Notes on a minibinder for an MBL fold metallo-hydrolase from Parabacteroides

The most distinctive residue of this site was an aspartate, the only acidic side chain in a patch otherwise made of greasy and aromatic strand residues and small, polar loop residues. A binder therefore had two surfaces to satisfy: a broad hydrophobic one, and a polar rim with a negative charge in it. The target, an MBL fold metallo-hydrolase that may be shown here as a single domain, belongs to a family whose members typically use bound metal ions to break bonds with water.

Target sequence: MPLIWNGYLFEVVSTSGHTASSISIIVGKNIFTGDAWIKDTPTFTKFPTGSAEQQASTEVYLHSLHGFTVYGGHGDFFEIK
Starting binder, 90 residues: MNLEDIDLDGLSKEELKILIEIIEEAIEKLEKGAENLYGEDKEKLEEIIRILKSLHRVIKKQYKNGNLEQAKMFLAAAIFAFRLAKKAMQ

Backbone model:
Amino acid sequence: MPLIWNGYLFEVVSTSGHTASSISIIVGKNIFTGDAWIKDTPTFTKFPTGSAEQQASTEVYLHSLHGFTVYGGHGDFFEIK
Amino acid sequence: MNLEDIDLDGLSKEELKILIEIIEEAIEKLEKGAENLYGEDKEKLEEIIRILKSLHRVIKKQYKNGNLEQAKMFLAAAIFAFRLAKKAMQ
């Protein structure tokens, strides 16, 4: 379901762990993570569809996005170094 | 109003301000719609709503700061997210 507008690609990526259905949206060097990653907040994985194992894989992926700005569902925004 | 049909390239600053307000109302409608869902469908919609709220905050910040091209970019991302939300409610 990518969308291109004015040269930008919009992508949906799976960021499961909080829930099985957790997604994030990427545009440029910006990722909107909802509850999958919030600044300085450990992600809660104990909902019925949550998984600590999926969360660990998601965190490896998310930390690989060097130079991205993370926009969590709450709290401040931050850059992945 | 069907947000998917909006021509973002042609938006004036005043039209952008109006769309920011429409997005707020549309998010409120999605929140009410989520109350009528259960299970995985509700989880999907609530995550998209959280993303839309952060997009709305960022769009308003860029608009207020005069960064209109960035506001339009994040508006396009919000329209994309509304498409996902409509699909999740089906």

The aspartate was Asp35. In the starting design, binder Arg50 formed a salt bridge with it, while binder Glu47 sat close by with the same charge as the aspartate. Binder Ile51, Leu55 and Val58, on helix 2, covered target Phe32. On helix 3, Met73, Phe74 and Phe80 lay over the target's hydrophobic strands. All structures and outcomes in these notes were computed, and no experiment stands behind them.

The first variant carried Arg50Asn, on helix 2. The arginine had packed against target Gly34, Asp35, Gly73 and His74, with a salt bridge to Asp35 and a hydrogen bond to His74. The replacement was predicted to be neutral, so the starting design remained the best design so far. Asn50 kept only a hydrogen bond to Asp35. Asparagine is shorter and uncharged, which probably explains the lost contacts, though the prediction hardly registered them.

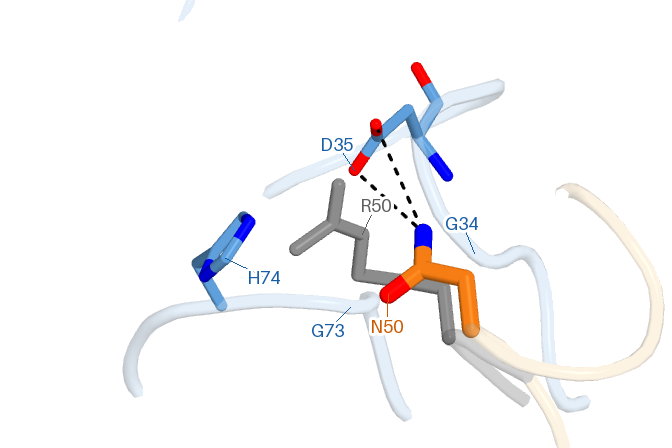
Arg50Asn, with the old side chain in gray, the new one in orange and target residues Gly34, Asp35, Gly73 and His74 in blue. These views use one predicted model apiece and draw its polar contacts as dashes; the text counts only contacts that most of the models share.

Next came a variant with two replacements, Ile22Arg on helix 1 and Ala77Thr on helix 3. Ile22 had no steady contact with the target, while Ala77 packed on target Phe10. Together they were predicted to be beneficial, and both were carried forward. Arg22 still touched nothing steadily; Thr77 reached Val27 as well as Phe10. Nearby, Phe74 gained Tyr71, and Ala76 moved from Phe10 to Tyr8. The larger threonine may have helped, but the pair was never separated, so neither can be given the credit.

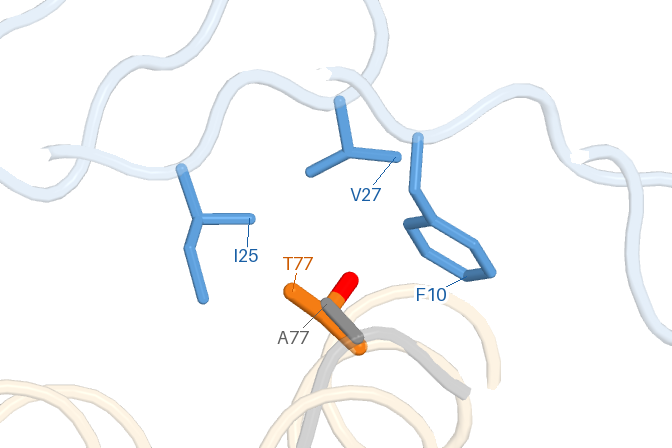
Ala77Thr, shown with target residues Phe10, Ile25 and Val27.

Val58Ala followed, on helix 2, where the valine lay against target Phe32, Tyr71 and Phe77. The smaller side chain was predicted to be beneficial, and alanine was kept. Ala58 still touched the same three aromatic residues. Around it, binder Arg57 gained packing on Phe77 and a hydrogen bond to the backbone of Gly75, and Lys61 also came to rest on Phe77. A likely reason is that less bulk at position 58 left more room for these longer neighbors.

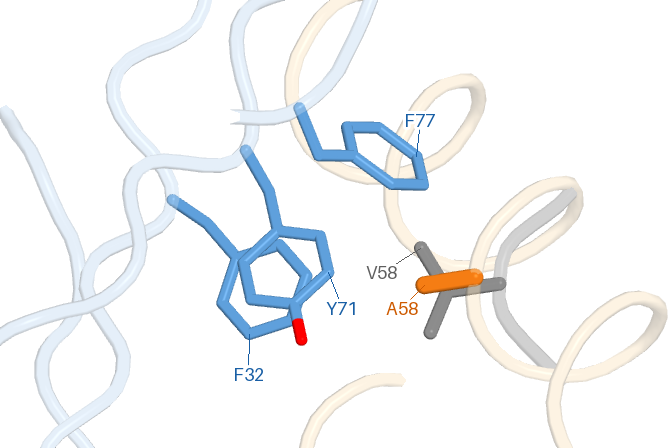
Val58Ala, shown with target residues Phe32, Tyr71 and Phe77.

The variant after that tested Asp9Pro, in the loop before helix 1. Asp9 had hydrogen-bonded to target Trp5 in the starting design, but in the best design so far it made no steady contact. The prediction called the replacement neutral, and aspartate stayed. Pro9 made no steady contact either, which fits a position with little part in the interface.

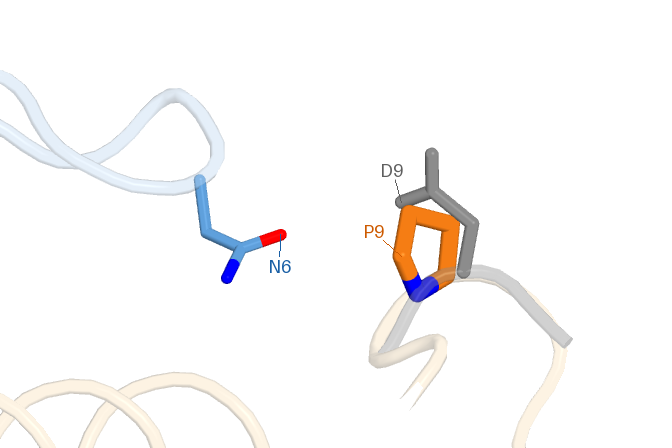
Asp9Pro, shown with target residue Asn6.

Glu47Gln addressed the polar rim. By this stage Glu47, on helix 2, hydrogen-bonded to target Thr19 and Ser22 and packed on Ser22. Swapping it for glutamine was expected to change nothing of note, a neutral result, and the glutamate was retained. Gln47 came only marginally near Ser22 and Asp35. Removing a negative charge near Asp35 may have made up for the lost hydrogen bonds.

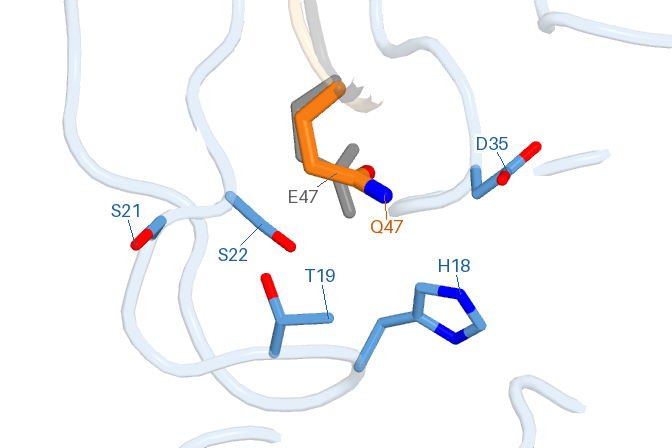
Glu47Gln, shown with target residues His18, Thr19, Ser21, Ser22 and Asp35.

Another variant carried Leu55Ile, in the middle of the helix 2 face, where the leucine packed on target Phe32. It was predicted to be neutral and was not adopted. Ile55 packed on the same phenylalanine, as might be expected from a side chain of equal size and similar greasiness.

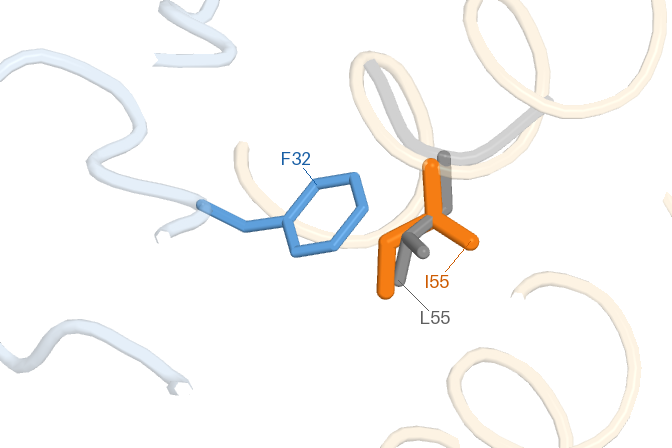
Leu55Ile, shown with target residue Phe32.

Phe82Ala removed a large aromatic side chain from helix 3, at a position with no steady target contact. The model scored this as neutral too, and Phe82 stayed. Ala82 also touched nothing on the target, so the interface gave little reason to expect a difference.

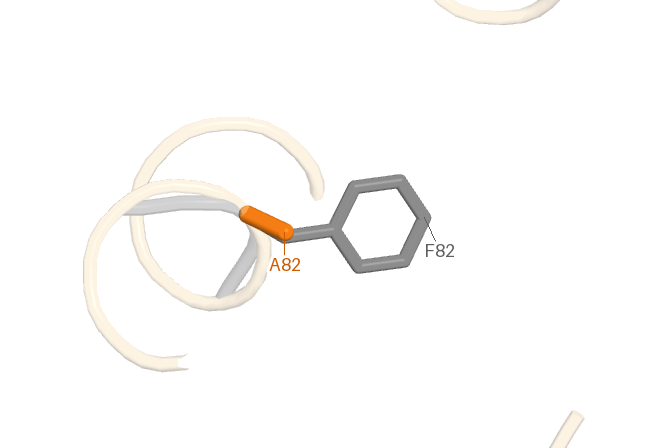
Phe82Ala, where no target residue was close enough to be drawn.

One residue further along helix 3, the variant Arg83Lys exchanged one positive side chain for another. Arg83 had packed on target Trp5. The outcome was a predicted neutral, and arginine was kept. Lys83 held the same contact, and both residues offer a long, positively charged chain to lay against the tryptophan.

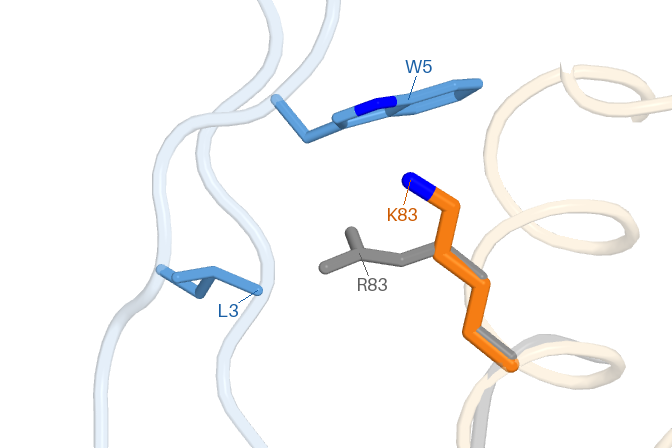
Arg83Lys, shown with target residues Leu3 and Trp5.

A double variant, Glu43Gln with Arg50Ala, changed two helix 2 positions on the polar rim. Glu43 had packed on target Thr19, Ser21 and Thr49, with hydrogen bonds to Ser21, including its backbone, and to Thr49. Arg50 had packed on Gly34 and Asp35 and held its salt bridge to the latter. The pair was predicted to be neutral, and neither replacement was carried forward. Gln43 kept only Thr19, and Ala50 only Gly34. Binder Ser54, however, gained packing on Tyr71 and a hydrogen bond to its backbone, which may have offset part of the loss.

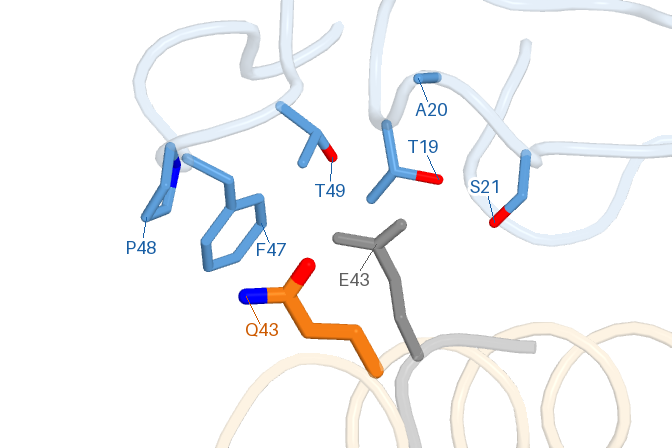
Glu43Gln, shown with target residues Thr19, Ala20, Ser21, Phe47, Pro48 and Thr49.

Met89Leu, near the end of helix 3, concerned a residue with no steady target contact. No meaningful change was predicted, so the replacement counted as neutral and methionine remained. Leu89 was equally remote from the target, and it is a hydrophobic side chain much like the one it replaced.

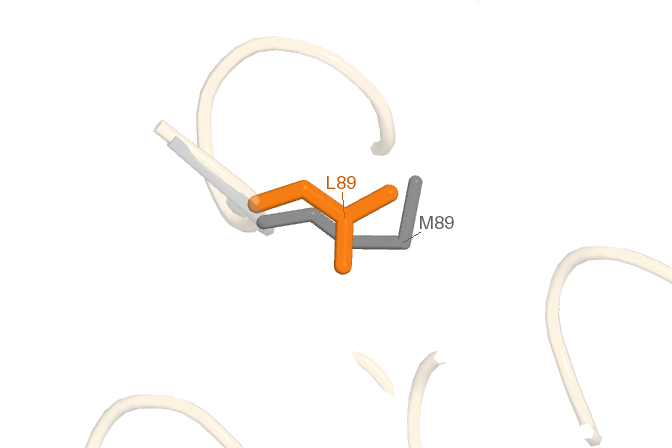
Met89Leu, where no target residue was close enough to be drawn.

Leu55Phe and Ile79Leu were then tried together. Leu55 packed on target Phe32, and Ile79, on helix 3, packed on Trp5. This variant was predicted to be deleterious, and the best design so far was unchanged. Phe55 reached Ile25 as well as Phe32, and Leu79 stayed on Trp5, yet binder Glu43 lost its packing on Ser21 and the hydrogen bond to that residue's backbone, and Ile51 lost Ile25. The bulkier phenylalanine may have pushed its neighbors aside, but the test does not show which replacement did the harm.

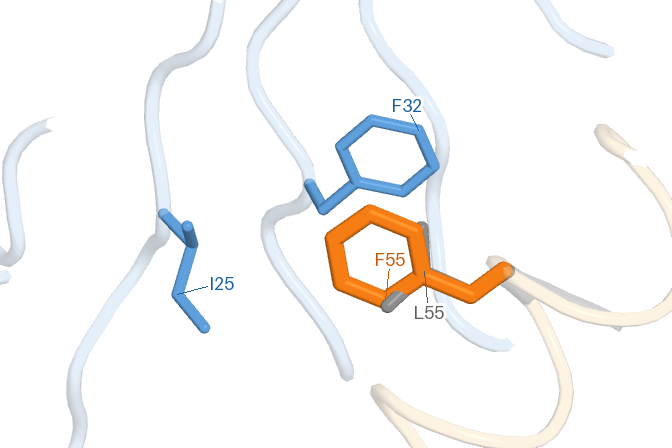
Leu55Phe, shown with target residues Ile25 and Phe32.

Lys44Tyr placed an aromatic ring on helix 2 where the lysine had only skimmed target Ser21. It was predicted to be neutral, and lysine stayed. Tyr44 packed on Ser21 and Ile23, but Glu43 lost its contacts with Ser21, and Glu47 again lay close to Asp35, like charge against like. The new packing was probably offset by these changes.

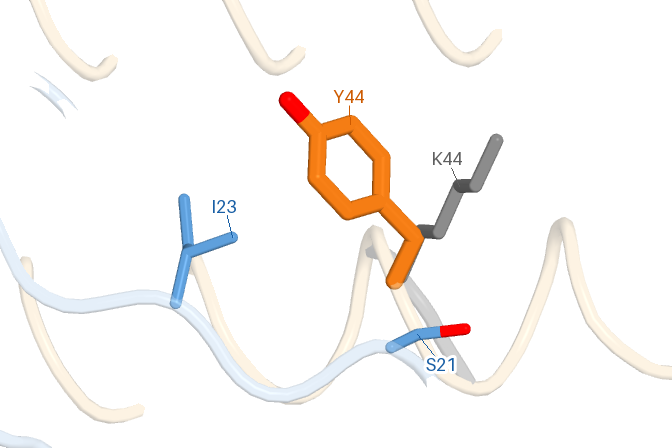
Lys44Tyr, shown with target residues Ser21 and Ile23.

Leu8Ile, in the first loop, was paired with Lys61Arg on helix 2. Leu8 had packed on target Asn6, and Lys61 on Phe77. The prediction for the pair was neutral, and both original residues were retained. Ile8 touched Trp5 as well as Asn6, while Arg61 stayed on Phe77. Each replacement preserved the character of the old side chain, greasy in one case and positive in the other.

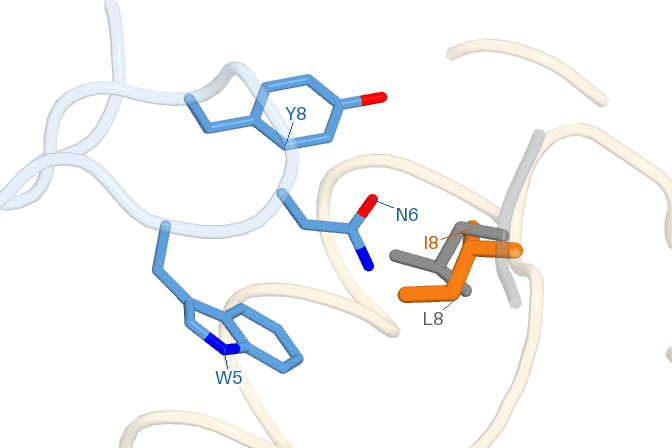
Leu8Ile, shown with target residues Trp5, Asn6 and Tyr8.

Ile51Tyr altered the center of the helix 2 face. Ile51 had packed on target Ile23, Ile25 and Phe32. This variant was predicted to be strongly deleterious, and it was dropped. Tyr51 touched Ile23, Ser24, Phe32, Thr33 and Gly34 but no longer Ile25, and Glu43 lost its contacts with Ser21. Tyrosine is larger and carries a polar hydroxyl, so it probably fitted poorly in a spot that had held a compact, greasy side chain.

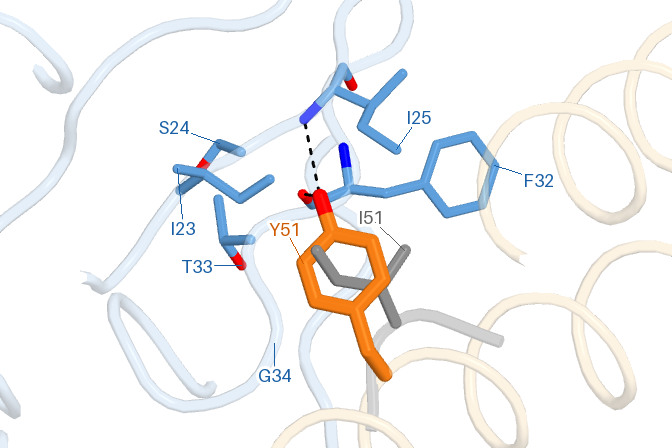
Ile51Tyr, shown with target residues Ile23, Ser24, Ile25, Phe32, Thr33 and Gly34.

Met73Ile, on helix 3, replaced a flexible side chain that had packed on target Tyr8 and Val27. It came out as predicted neutral, and methionine was kept. Ile73 held Tyr8 but not Val27. Ala76 shifted from Tyr8 to Phe10, while Leu8 lost Asn6 and Ile79 lost Trp5. The side chain was still hydrophobic, which may be why these shifts cost so little.

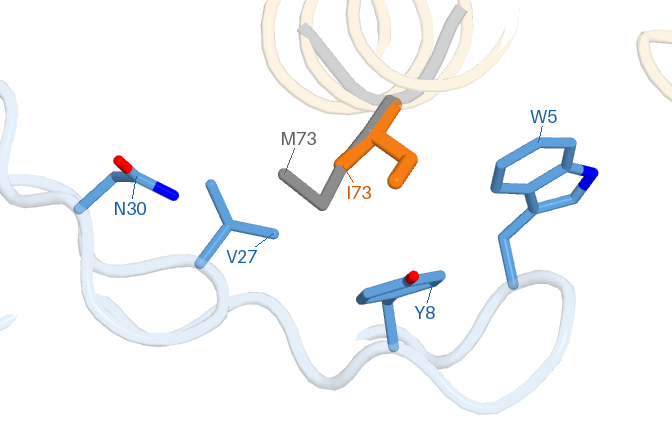
Met73Ile, shown with target residues Trp5, Tyr8, Val27 and Asn30.

Glu47Asn returned to the rim position where glutamine had been tried. Glu47 was still hydrogen-bonded to target Thr19 and Ser22 and packed on Ser22. Asparagine was predicted to be beneficial, and it was carried forward. Asn47 hydrogen-bonded to the backbone of Ile23, while Lys61 lost Phe77. Since glutamine is uncharged too, loss of charge alone does not account for the gain; the shorter side chain and its new hydrogen bond are the likelier cause.

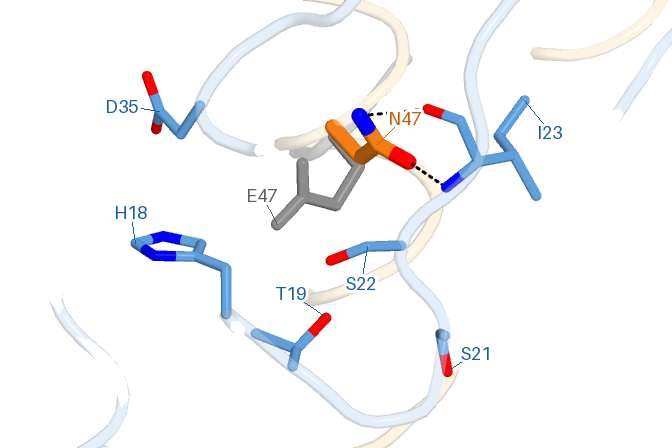
Glu47Asn, shown with target residues His18, Thr19, Ser21, Ser22, Ile23 and Asp35.

Phe74Asp put a charge on helix 3 where the phenylalanine had packed on target Val27, Asn30, Phe32 and Tyr71. This was predicted to be deleterious, and Phe74 stayed. Asp74 made only a glancing approach to Phe32. Arg57 gained His74 and the backbone of Gly73, and Thr77 gained Phe32, but Arg50 lost His74 and Ala58 lost Phe32. A small, charged side chain is a poor substitute for an aromatic ring among greasy neighbors.

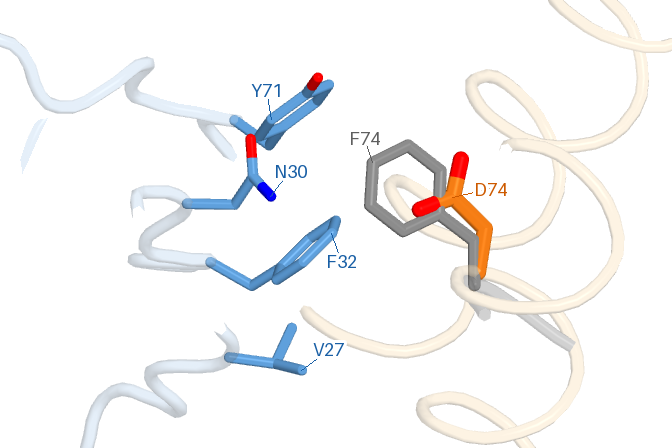
Phe74Asp, shown with target residues Val27, Asn30, Phe32 and Tyr71.

Phe74Val tested the same position with a hydrophobic side chain. The phenylalanine's contacts were as before. Valine, too, was predicted to be deleterious, and it was not kept. Val74 packed on Phe32 alone; Ala58 lost Phe32, and Asn47 exchanged the backbone of Ile23 for Thr19. Because valine is greasy, the shortfall here probably came from lost size and aromatic surface rather than from polarity.

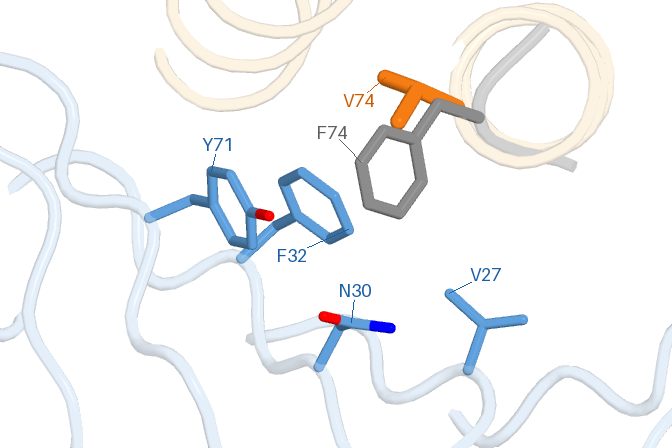
Phe74Val, shown with target residues Val27, Asn30, Phe32 and Tyr71.

The overall best was therefore the Glu47Asn variant, which also carried Ile22Arg, Ala77Thr and Val58Ala. It was predicted to be far better than the starting design.

Final binder: MNLEDIDLDGLSKEELKILIERIEEAIEKLEKGAENLYGEDKEKLENIIRILKSLHRAIKKQYKNGNLEQAKMFLATAIFAFRLAKKAMQ

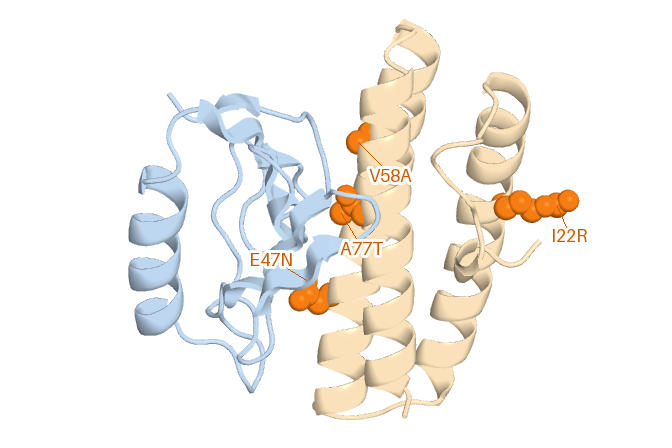
The whole final complex, with the target in pale blue, the binder in pale orange and the side chains that differ from the start as orange spheres.

For this target, the predictions favored a greasy helical face with well-chosen sizes. Position 74 called for phenylalanine, since both aspartate and valine fell short. Position 51 favored isoleucine and position 58 alanine; tyrosine at 51 was the costliest replacement. Position 55 accepted leucine or isoleucine against Phe32, while phenylalanine there remained doubtful, having been tested only alongside Ile79Leu. Position 73 tolerated methionine or isoleucine. Phe80 covered Leu3, Phe10, Val12 and Ile25 in the final model, but was never varied. Threonine at 77 looked promising over Phe10 and Val27, though its benefit was not separated from that of Ile22Arg.

On the polar rim, the predictions favored a short, uncharged asparagine at position 47, within reach of the backbone of Ile23. Arg50 paired sensibly with Asp35, yet asparagine there was neutral, as was alanine when combined with Glu43Gln, so the salt bridge seemed helpful to the picture rather than essential. What the predictions advised against was a charge or a trimmed side chain at position 74, and added bulk at position 51.